# Designing a minibinder for VapC, one mutation at a time

The target is the bacterial ribonuclease VapC.

Target sequence: MDIFFDTTVLVAASEQSHPHHTQARRALLRVAAGQDKGFMSLHSSAEVYAALTRLPVQPRIHPVEAAHIVTDNILPYFEIVSLGKEDYLEALNTMRSGGWIGAKIYDALLLCCAARCAVERIYTFNLGDFRQLASAGLEEKICAP

Starting binder: SLSDEELVEKLANQFIRMLEPGLIEHIREWARENGLSFEEALYKVVYQRMKYHPAVEVSDEIIRRIYERVLAYLRQ

A model of the two together, with the target as the first chain:
Amino acid sequence: MDIFFDTTVLVAASEQSHPHHTQARRALLRVAAGQDKGFMSLHSSAEVYAALTRLPVQPRIHPVEAAHIVTDNILPYFEIVSLGKEDYLEALNTMRSGGWIGAKIYDALLLCCAARCAVERIYTFNLGDFRQLASAGLEEKICAP
Amino acid sequence: SLSDEELVEKLANQFIRMLEPGLIEHIREWARENGLSFEEALYKVVYQRMKYHPAVEVSDEIIRRIYERVLAYLRQ
């Protein structure tokens, strides 16, 4: 299957203590094995690094380790999609039309990215936010792994 | 597909590439804080990164062999 992965799934797969680790890791293993074709926004690479280095785990994930996880264990297996000006303009329009505020704009950006990928599924653990922001054609693709 | 020996070598070299002085010191500090030898702390880090590796499934036996290579590298 062609599947878009949001940041929450990529983080969950990369940290064993995450409550959704097993489901997320299974989905990434399928991508790494070539059984599914994974898509991700290039912006998610920065978000995964930020999330990994802030996790309250022991031992803490060192910056060198977090960078390695992104560059060696995630990026090489995915089709990378970059955000452009048009994605930002569309996300801003979605946010103002719905009256939504705050960090929800980052979910709107990821959905704009996913919409361009012609994927069959959009994997996220932020189901409520993603479904709230998605158009009807995208909403039915949104699920947890 | 890789033999077990080829997989151990590949993953051990991957881990060794990230063993910068800052990471080594991080492991030493964590070992001290938790009453572990450096070798015990290193094993826990190697196990955590390999057992829950997002792109590869490896057995505990393979992880032990990876650890042995990483430890041998640090002792040279």

All structures and binding effects described here come from computation, not from measurement.

## A55S

Problem: How does the binder mutation A55S rate as a change to binding?

Solution: Neutral, most likely. In a binder loop, A55 rests against target Y77. Serine keeps that contact and adds a hydrogen bond to the backbone of target N73, perhaps only replacing one it would make with water. The starting design remains the incumbent, the best so far and the base for the next variant.

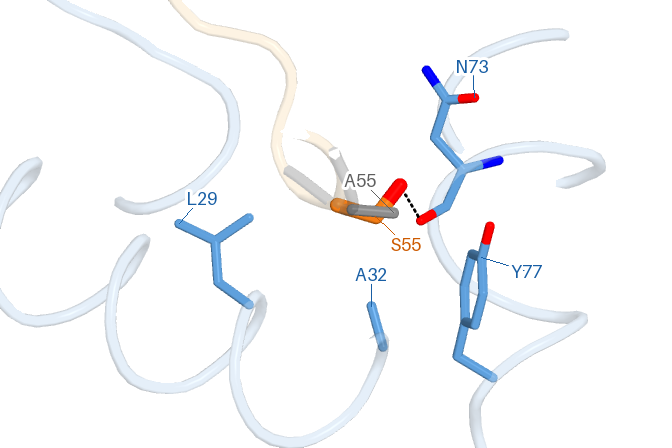
A55S, with the old side chain in gray, the new one in orange, and target L29, A32, N73 and Y77 in blue. In every panel, a dashed line is a polar contact in that particular model; the text goes by what most predictions agree on, which may be fewer bonds.

## W30Y

Problem: Compared with the incumbent, does the W30Y variant bind better?

Solution: No, predicted binding is on a par. On binder helix 2, W30 lies against target Q58 and P59 and hydrogen-bonds to Q58. Tyrosine keeps only P59, which binder Q48 now also touches. A smaller aromatic ring seems adequate against this proline, but W30 stays.

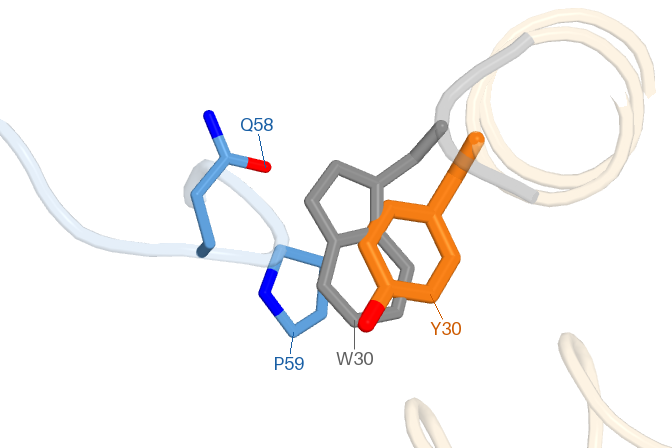
W30Y beside target Q58 and P59.

## Q14K

Problem: Does Q14K improve binding, or is it a liability?

Solution: It is a predicted liability. Q14, on binder helix 1, leans against target H68. The lysine variant cannot be placed reliably on the target, so there are no new contacts to explain the decline. The incumbent stands.

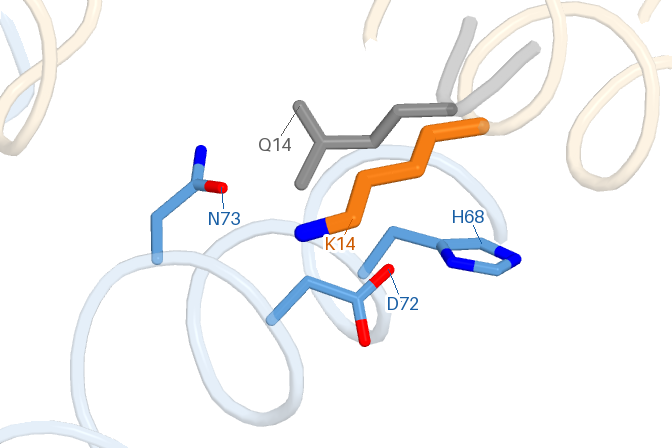
Q14K with target H68, D72 and N73.

## Q48R

Problem: Will the target be bound less tightly after Q48R?

Solution: No, it is predicted to be bound far more tightly. Q48, on binder helix 3, only grazes target Q16 and P59. Arginine hydrogen-bonds to the backbone of P59 and forms a salt bridge with target E65. Its length and positive charge plausibly let it tie a target loop to the neighboring helix.

Elsewhere, the backbone of binder G22 gains a hydrogen bond to target H62, while binder R49 and P54 settle against target I69 and L28, respectively. Q48R is carried forward in the new incumbent.

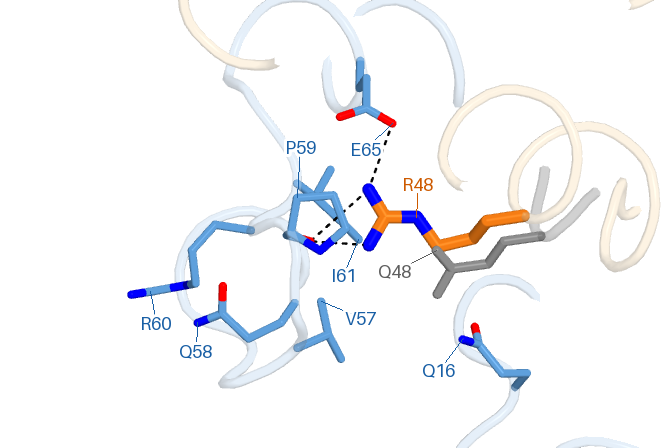
Q48R among target Q16, P59, R60, I61 and E65.

## H53R

Problem: What is the likely effect of H53R on binding?

Solution: Very harmful, by prediction. Binder loop residue H53 touches and hydrogen-bonds to target N73, and its backbone bonds to target R25. Arginine retains only the backbone bond, and binder V56 loses its own to R25. A flexible, positive side chain may sit poorly so near a target arginine. H53 is kept.

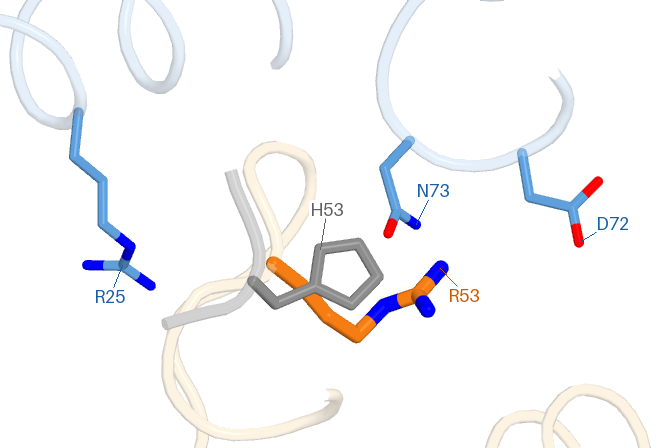
H53R near target R25, D72 and N73.

## Y52F

Problem: Has binding improved over the incumbent in the Y52F variant?

Solution: No, computed binding is about the same. Y52, on binder helix 3, sits against target Q16 and H21, and phenylalanine does likewise. This suggests that the ring does the work and the hydroxyl adds little. The incumbent is unchanged.

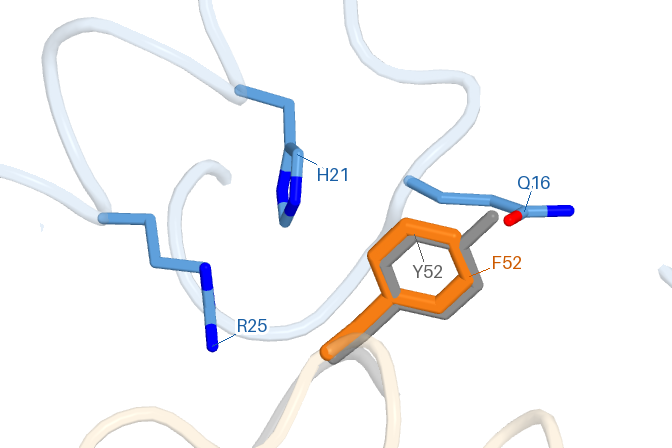
Y52F alongside target Q16, H21 and R25.

## Q14R

Problem: Is Q14R an improvement or a liability?

Solution: It is predicted to be a serious liability. In the incumbent, binder Q14 just brushes target D72 and N73, and arginine finds no lasting contact, even with that aspartate nearby. So small a loss does not explain the drop. Since lysine also fares poorly, a long, positive side chain seems unwelcome here, and Q14 stays.

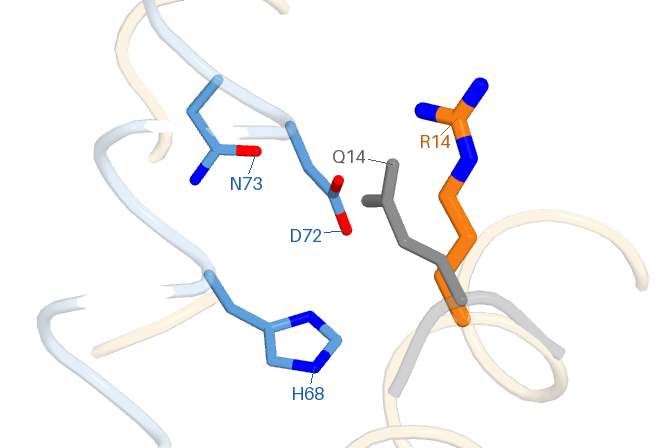
Q14R with target H68, D72 and N73.

## E20Q

Problem: Does E20Q loosen the binder's hold?

Solution: No, the modelled hold is about equally tight. Binder loop residue E20 lies against target V64, as does glutamine. Valine offers no charge to pair with, which may be why removing the negative charge matters little. The mutation is not adopted.

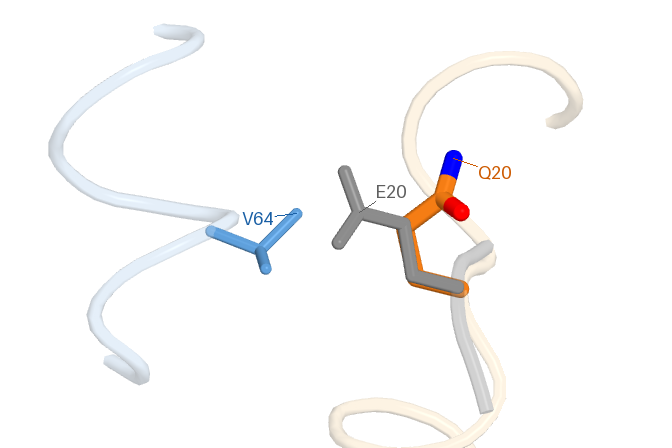
E20Q next to target V64.

## R49Q

Problem: How should R49Q be rated for binding?

Solution: Harmful, most likely. On binder helix 3, R49 forms a salt bridge with target E65 and rests on target I69. The shorter glutamine makes a hydrogen bond to E65 and no longer touches I69. It appears to give up both charge pairing and nonpolar contact for too little in return, so the incumbent holds.

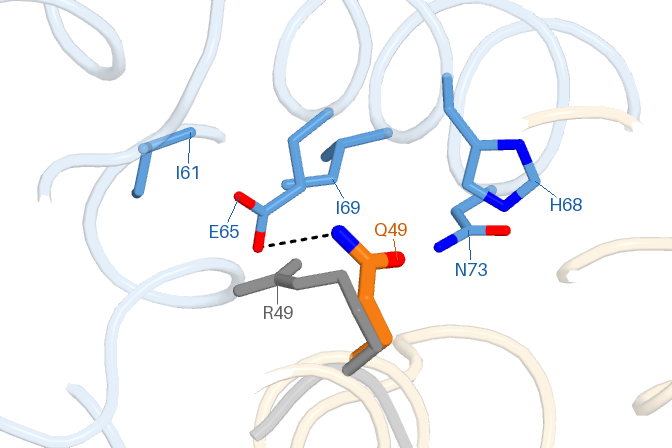
R49Q among target I61, E65, H68, I69 and N73.

## V56F

Problem: Does the V56F variant bind better than the incumbent?

Solution: No, the two are predicted to be level. This binder loop position hydrogen-bonds to target R25 through its backbone with either side chain. Binder Q14 gains contact with target D72, and binder R48 with target P59, but the larger ring finds no target partner of its own. V56 remains.

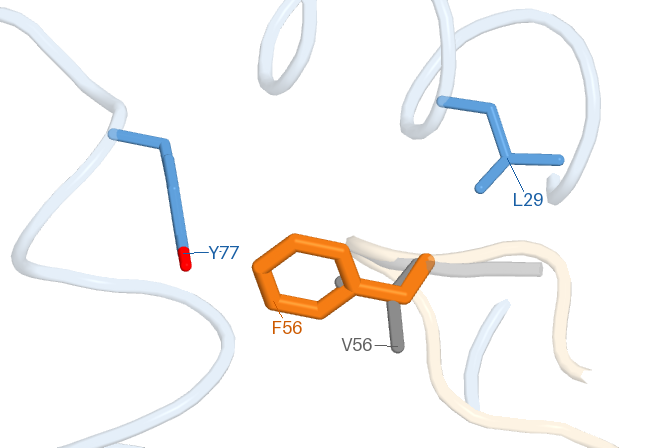
V56F near target L29 and Y77.

## H26Q

Problem: Does H26Q help binding or hurt it?

Solution: Neither; it is computed to be neutral. H26, on binder helix 2, touches target R60 and H62 and hydrogen-bonds to the R60 backbone. Glutamine preserves that bond and the H62 contact, so its amide seems a fair substitute for the polar ring. Binder W30 loses its hydrogen bond to target Q58 with no evident net cost. The incumbent keeps H26.

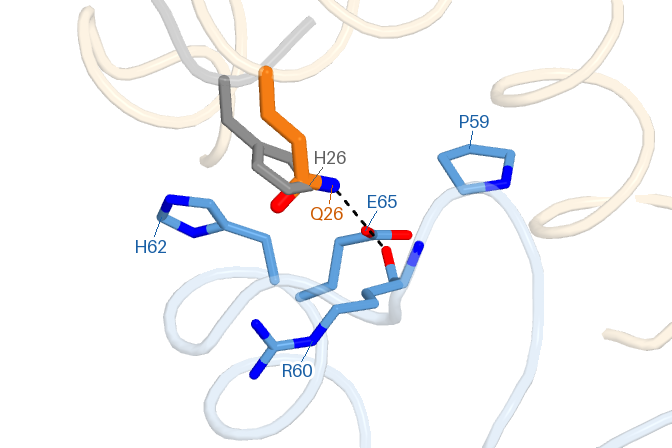
H26Q beside target P59, R60, H62 and E65.

## Y52R

Problem: Will binding be weaker after Y52R?

Solution: Yes, it is expected to be much weaker. The binder's tyrosine lies against target Q16 and H21. Arginine instead touches target S14 and bonds to its backbone, forms a salt bridge with target E15, and bonds through its own backbone to target R25. Meanwhile, binder R49 loses its salt bridge to target E65. The new polar contacts look attractive, but apparently cannot repay the loss of the ring and the disturbance nearby. Y52 stays.

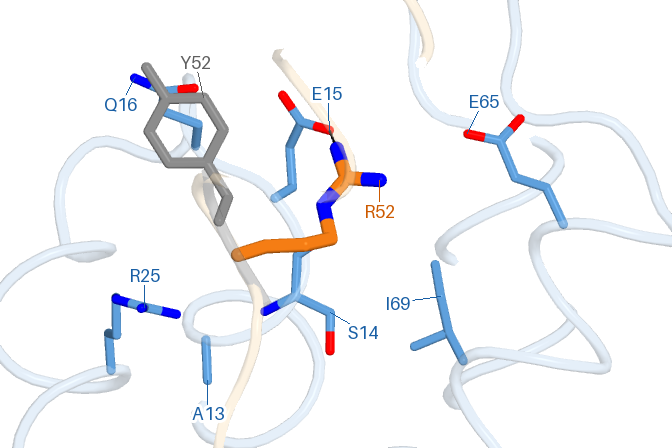
Y52R among target S14, E15, Q16, R25 and E65.

## A55P

Problem: How does A55P rate as a modification?

Solution: It probably harms binding, going by the prediction. Proline keeps alanine's contact with target Y77, but distant contacts slip: binder M18 leaves target V64, binder G22 loses its bond to target H62, and binder H26 no longer rests against target R60. Proline's constrained backbone may reshape the loop and shift how the whole binder sits. The variant is dropped.

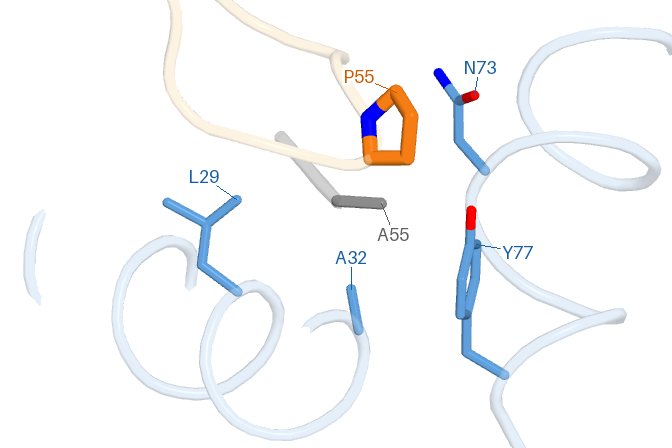
A55P with target L29, A32, N73 and Y77.

## V56A

Problem: Set against the incumbent, does V56A show improved binding?

Solution: No, predicted binding declines. The backbone bond to target R25 survives, and binder R48 gains contact with target P59, so the contacts do not account for the result. Since phenylalanine is tolerated, the binder loop may need more hydrophobic bulk here than alanine supplies. Valine is retained.

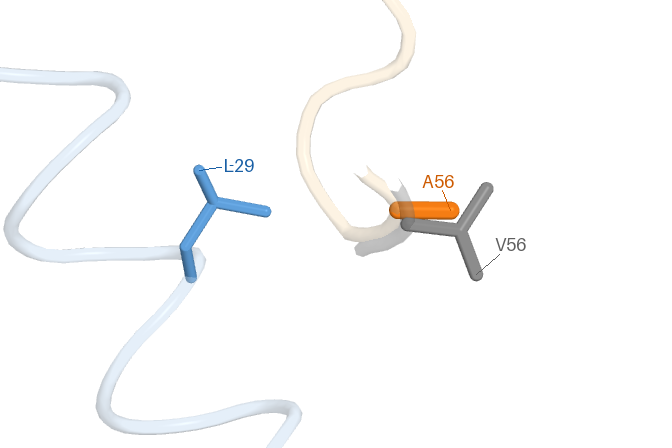
V56A near target L29.

## E20N

Problem: Is E20N an asset or a liability?

Solution: Neither; modelled binding hardly moves. Where glutamate rests on target V64, the shorter asparagine only skims it and target H62, and binder G22 loses its backbone bond to H62. Together with E20Q, this suggests that little depends on this side chain. The incumbent carries on.

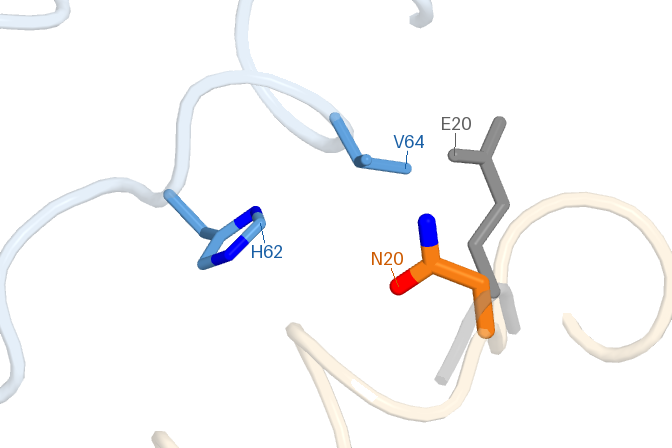
E20N beside target H62 and V64.

## H53Y

Problem: Is the target held less tightly after H53Y?

Solution: No, about equally tightly in the prediction. Tyrosine trades histidine's bonds to target R25 and N73 for contact with target S14, L52 and I69. Binder R49 switches from target E65 to a salt bridge with D72 and a hydrogen bond with N73, and the backbone of binder Y52 picks up target R25. Binder M18 and G22 lose their links to target V64 and H62. Gains and losses seem to cancel, and H53 stays.

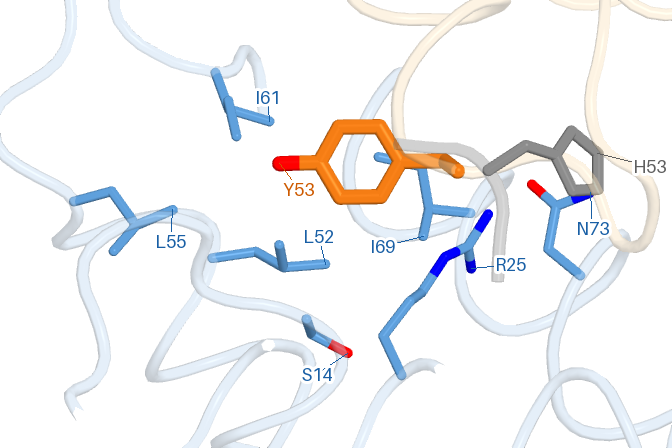
H53Y among target S14, R25, L52, I69 and N73.

## A55E

Problem: What is the verdict on A55E?

Solution: Most likely very harmful to binding, by prediction. Glutamate keeps alanine's contact with target Y77 and adds a hydrogen bond to it, but binder H53 stops nestling against target N73. With serine tolerated and proline not, this position may need a small residue that leaves the loop's shape alone. A charge could also be costly near nonpolar target L29 and A32. A55 is kept.

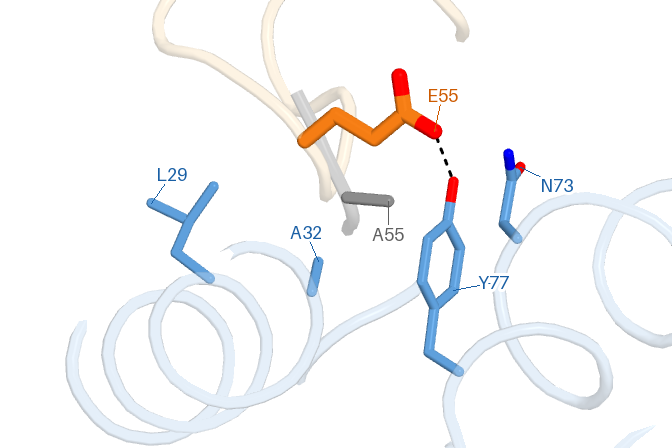
A55E with target L29, A32, N73 and Y77.

## R49Y

Problem: Does the R49Y variant improve on the incumbent's binding?

Solution: Yes, predicted binding improves. Tyrosine gives up arginine's salt bridge to target E65, keeps the contact with target I69 and hydrogen-bonds to target N73. Glutamine loses I69 and fares worse, so covering this nonpolar residue may matter more than charge, especially with binder R48 already paired to E65.

Other shifts may contribute. Binder Q14 and H53 gain contact with target D72 and I69, respectively, and a backbone bond to target R25 passes from binder K51 to Y52. Binder G22 loses its bond to target H62, and binder Y52 leaves target H21. R49Y joins Q48R in the incumbent.

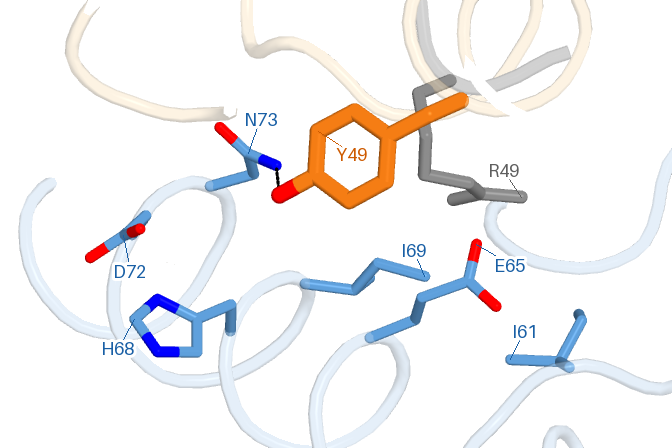
R49Y among target E65, H68, I69, D72 and N73.

## Y52K

Problem: Does Y52K strengthen binding, or is it a liability?

Solution: It is a computed liability. Lysine keeps tyrosine's contact with target Q16 and bonds to the backbone of target S14, but the backbone bond to target R25 moves to binder H53. Binder V45 and Y49 gain contact with target P59 and E65, while binder Q14, L23 and H53 part from target D72, E65 and I69, respectively. As with arginine, a flexible, positive chain seems a poor replacement for the ring. Y52 remains.

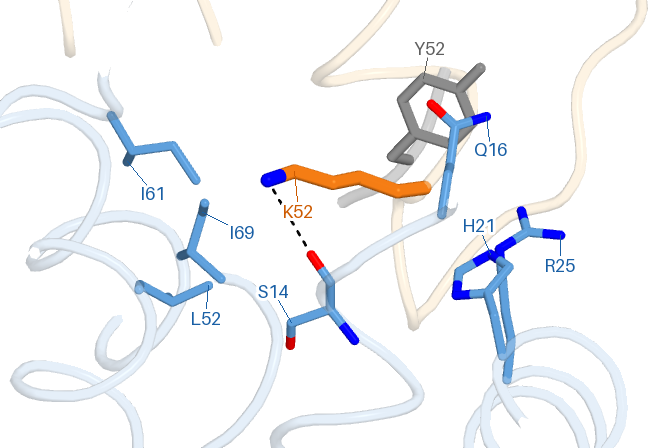
Y52K near target S14, Q16, H21 and R25.

## The resulting design

The best design overall carries Q48R and R49Y. It is predicted to bind far better than the starting binder, and its interface is modelled with confidence.

Final sequence: SLSDEELVEKLANQFIRMLEPGLIEHIREWARENGLSFEEALYKVVYRYMKYHPAVEVSDEIIRRIYERVLAYLRQ

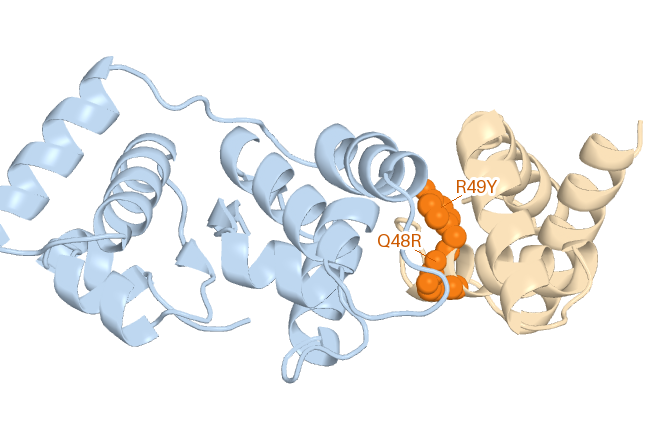
The whole final complex, with the target in pale blue, the binder in pale orange, and the Q48R and R49Y side chains as orange spheres.

## What VapC wants from a binder

The predictions favor an interface anchored by binder helix 3. At position 48 they favor arginine, which reaches both target E65 and the P59 backbone. With that in place, position 49 does best with tyrosine, which covers target I69 and hydrogen-bonds to target N73. Position 52 prefers an aromatic ring against target Q16, with or without a hydroxyl.

In the following binder loop, the predictions favor a ring at 53 (histidine or tyrosine), a small residue at 55 beside target Y77 (alanine or serine), and a hydrophobic side chain larger than alanine at 56.

Binder M18 and L23 add contact along the target stretch from H62 to H68, though neither is varied. Other positions allow some latitude: glutamine or asparagine at 20, glutamine at 26 and tyrosine at 30 each leave predicted binding about the same.

The predictions disfavor lysine or arginine at binder positions 14 and 52, arginine at 53, glutamine at 49, proline or glutamate at 55, and alanine at 56. An added hydrogen bond or salt bridge is no guarantee of better predicted binding. The largest gain comes where a side chain that was doing little acquires partners while its neighbors keep theirs.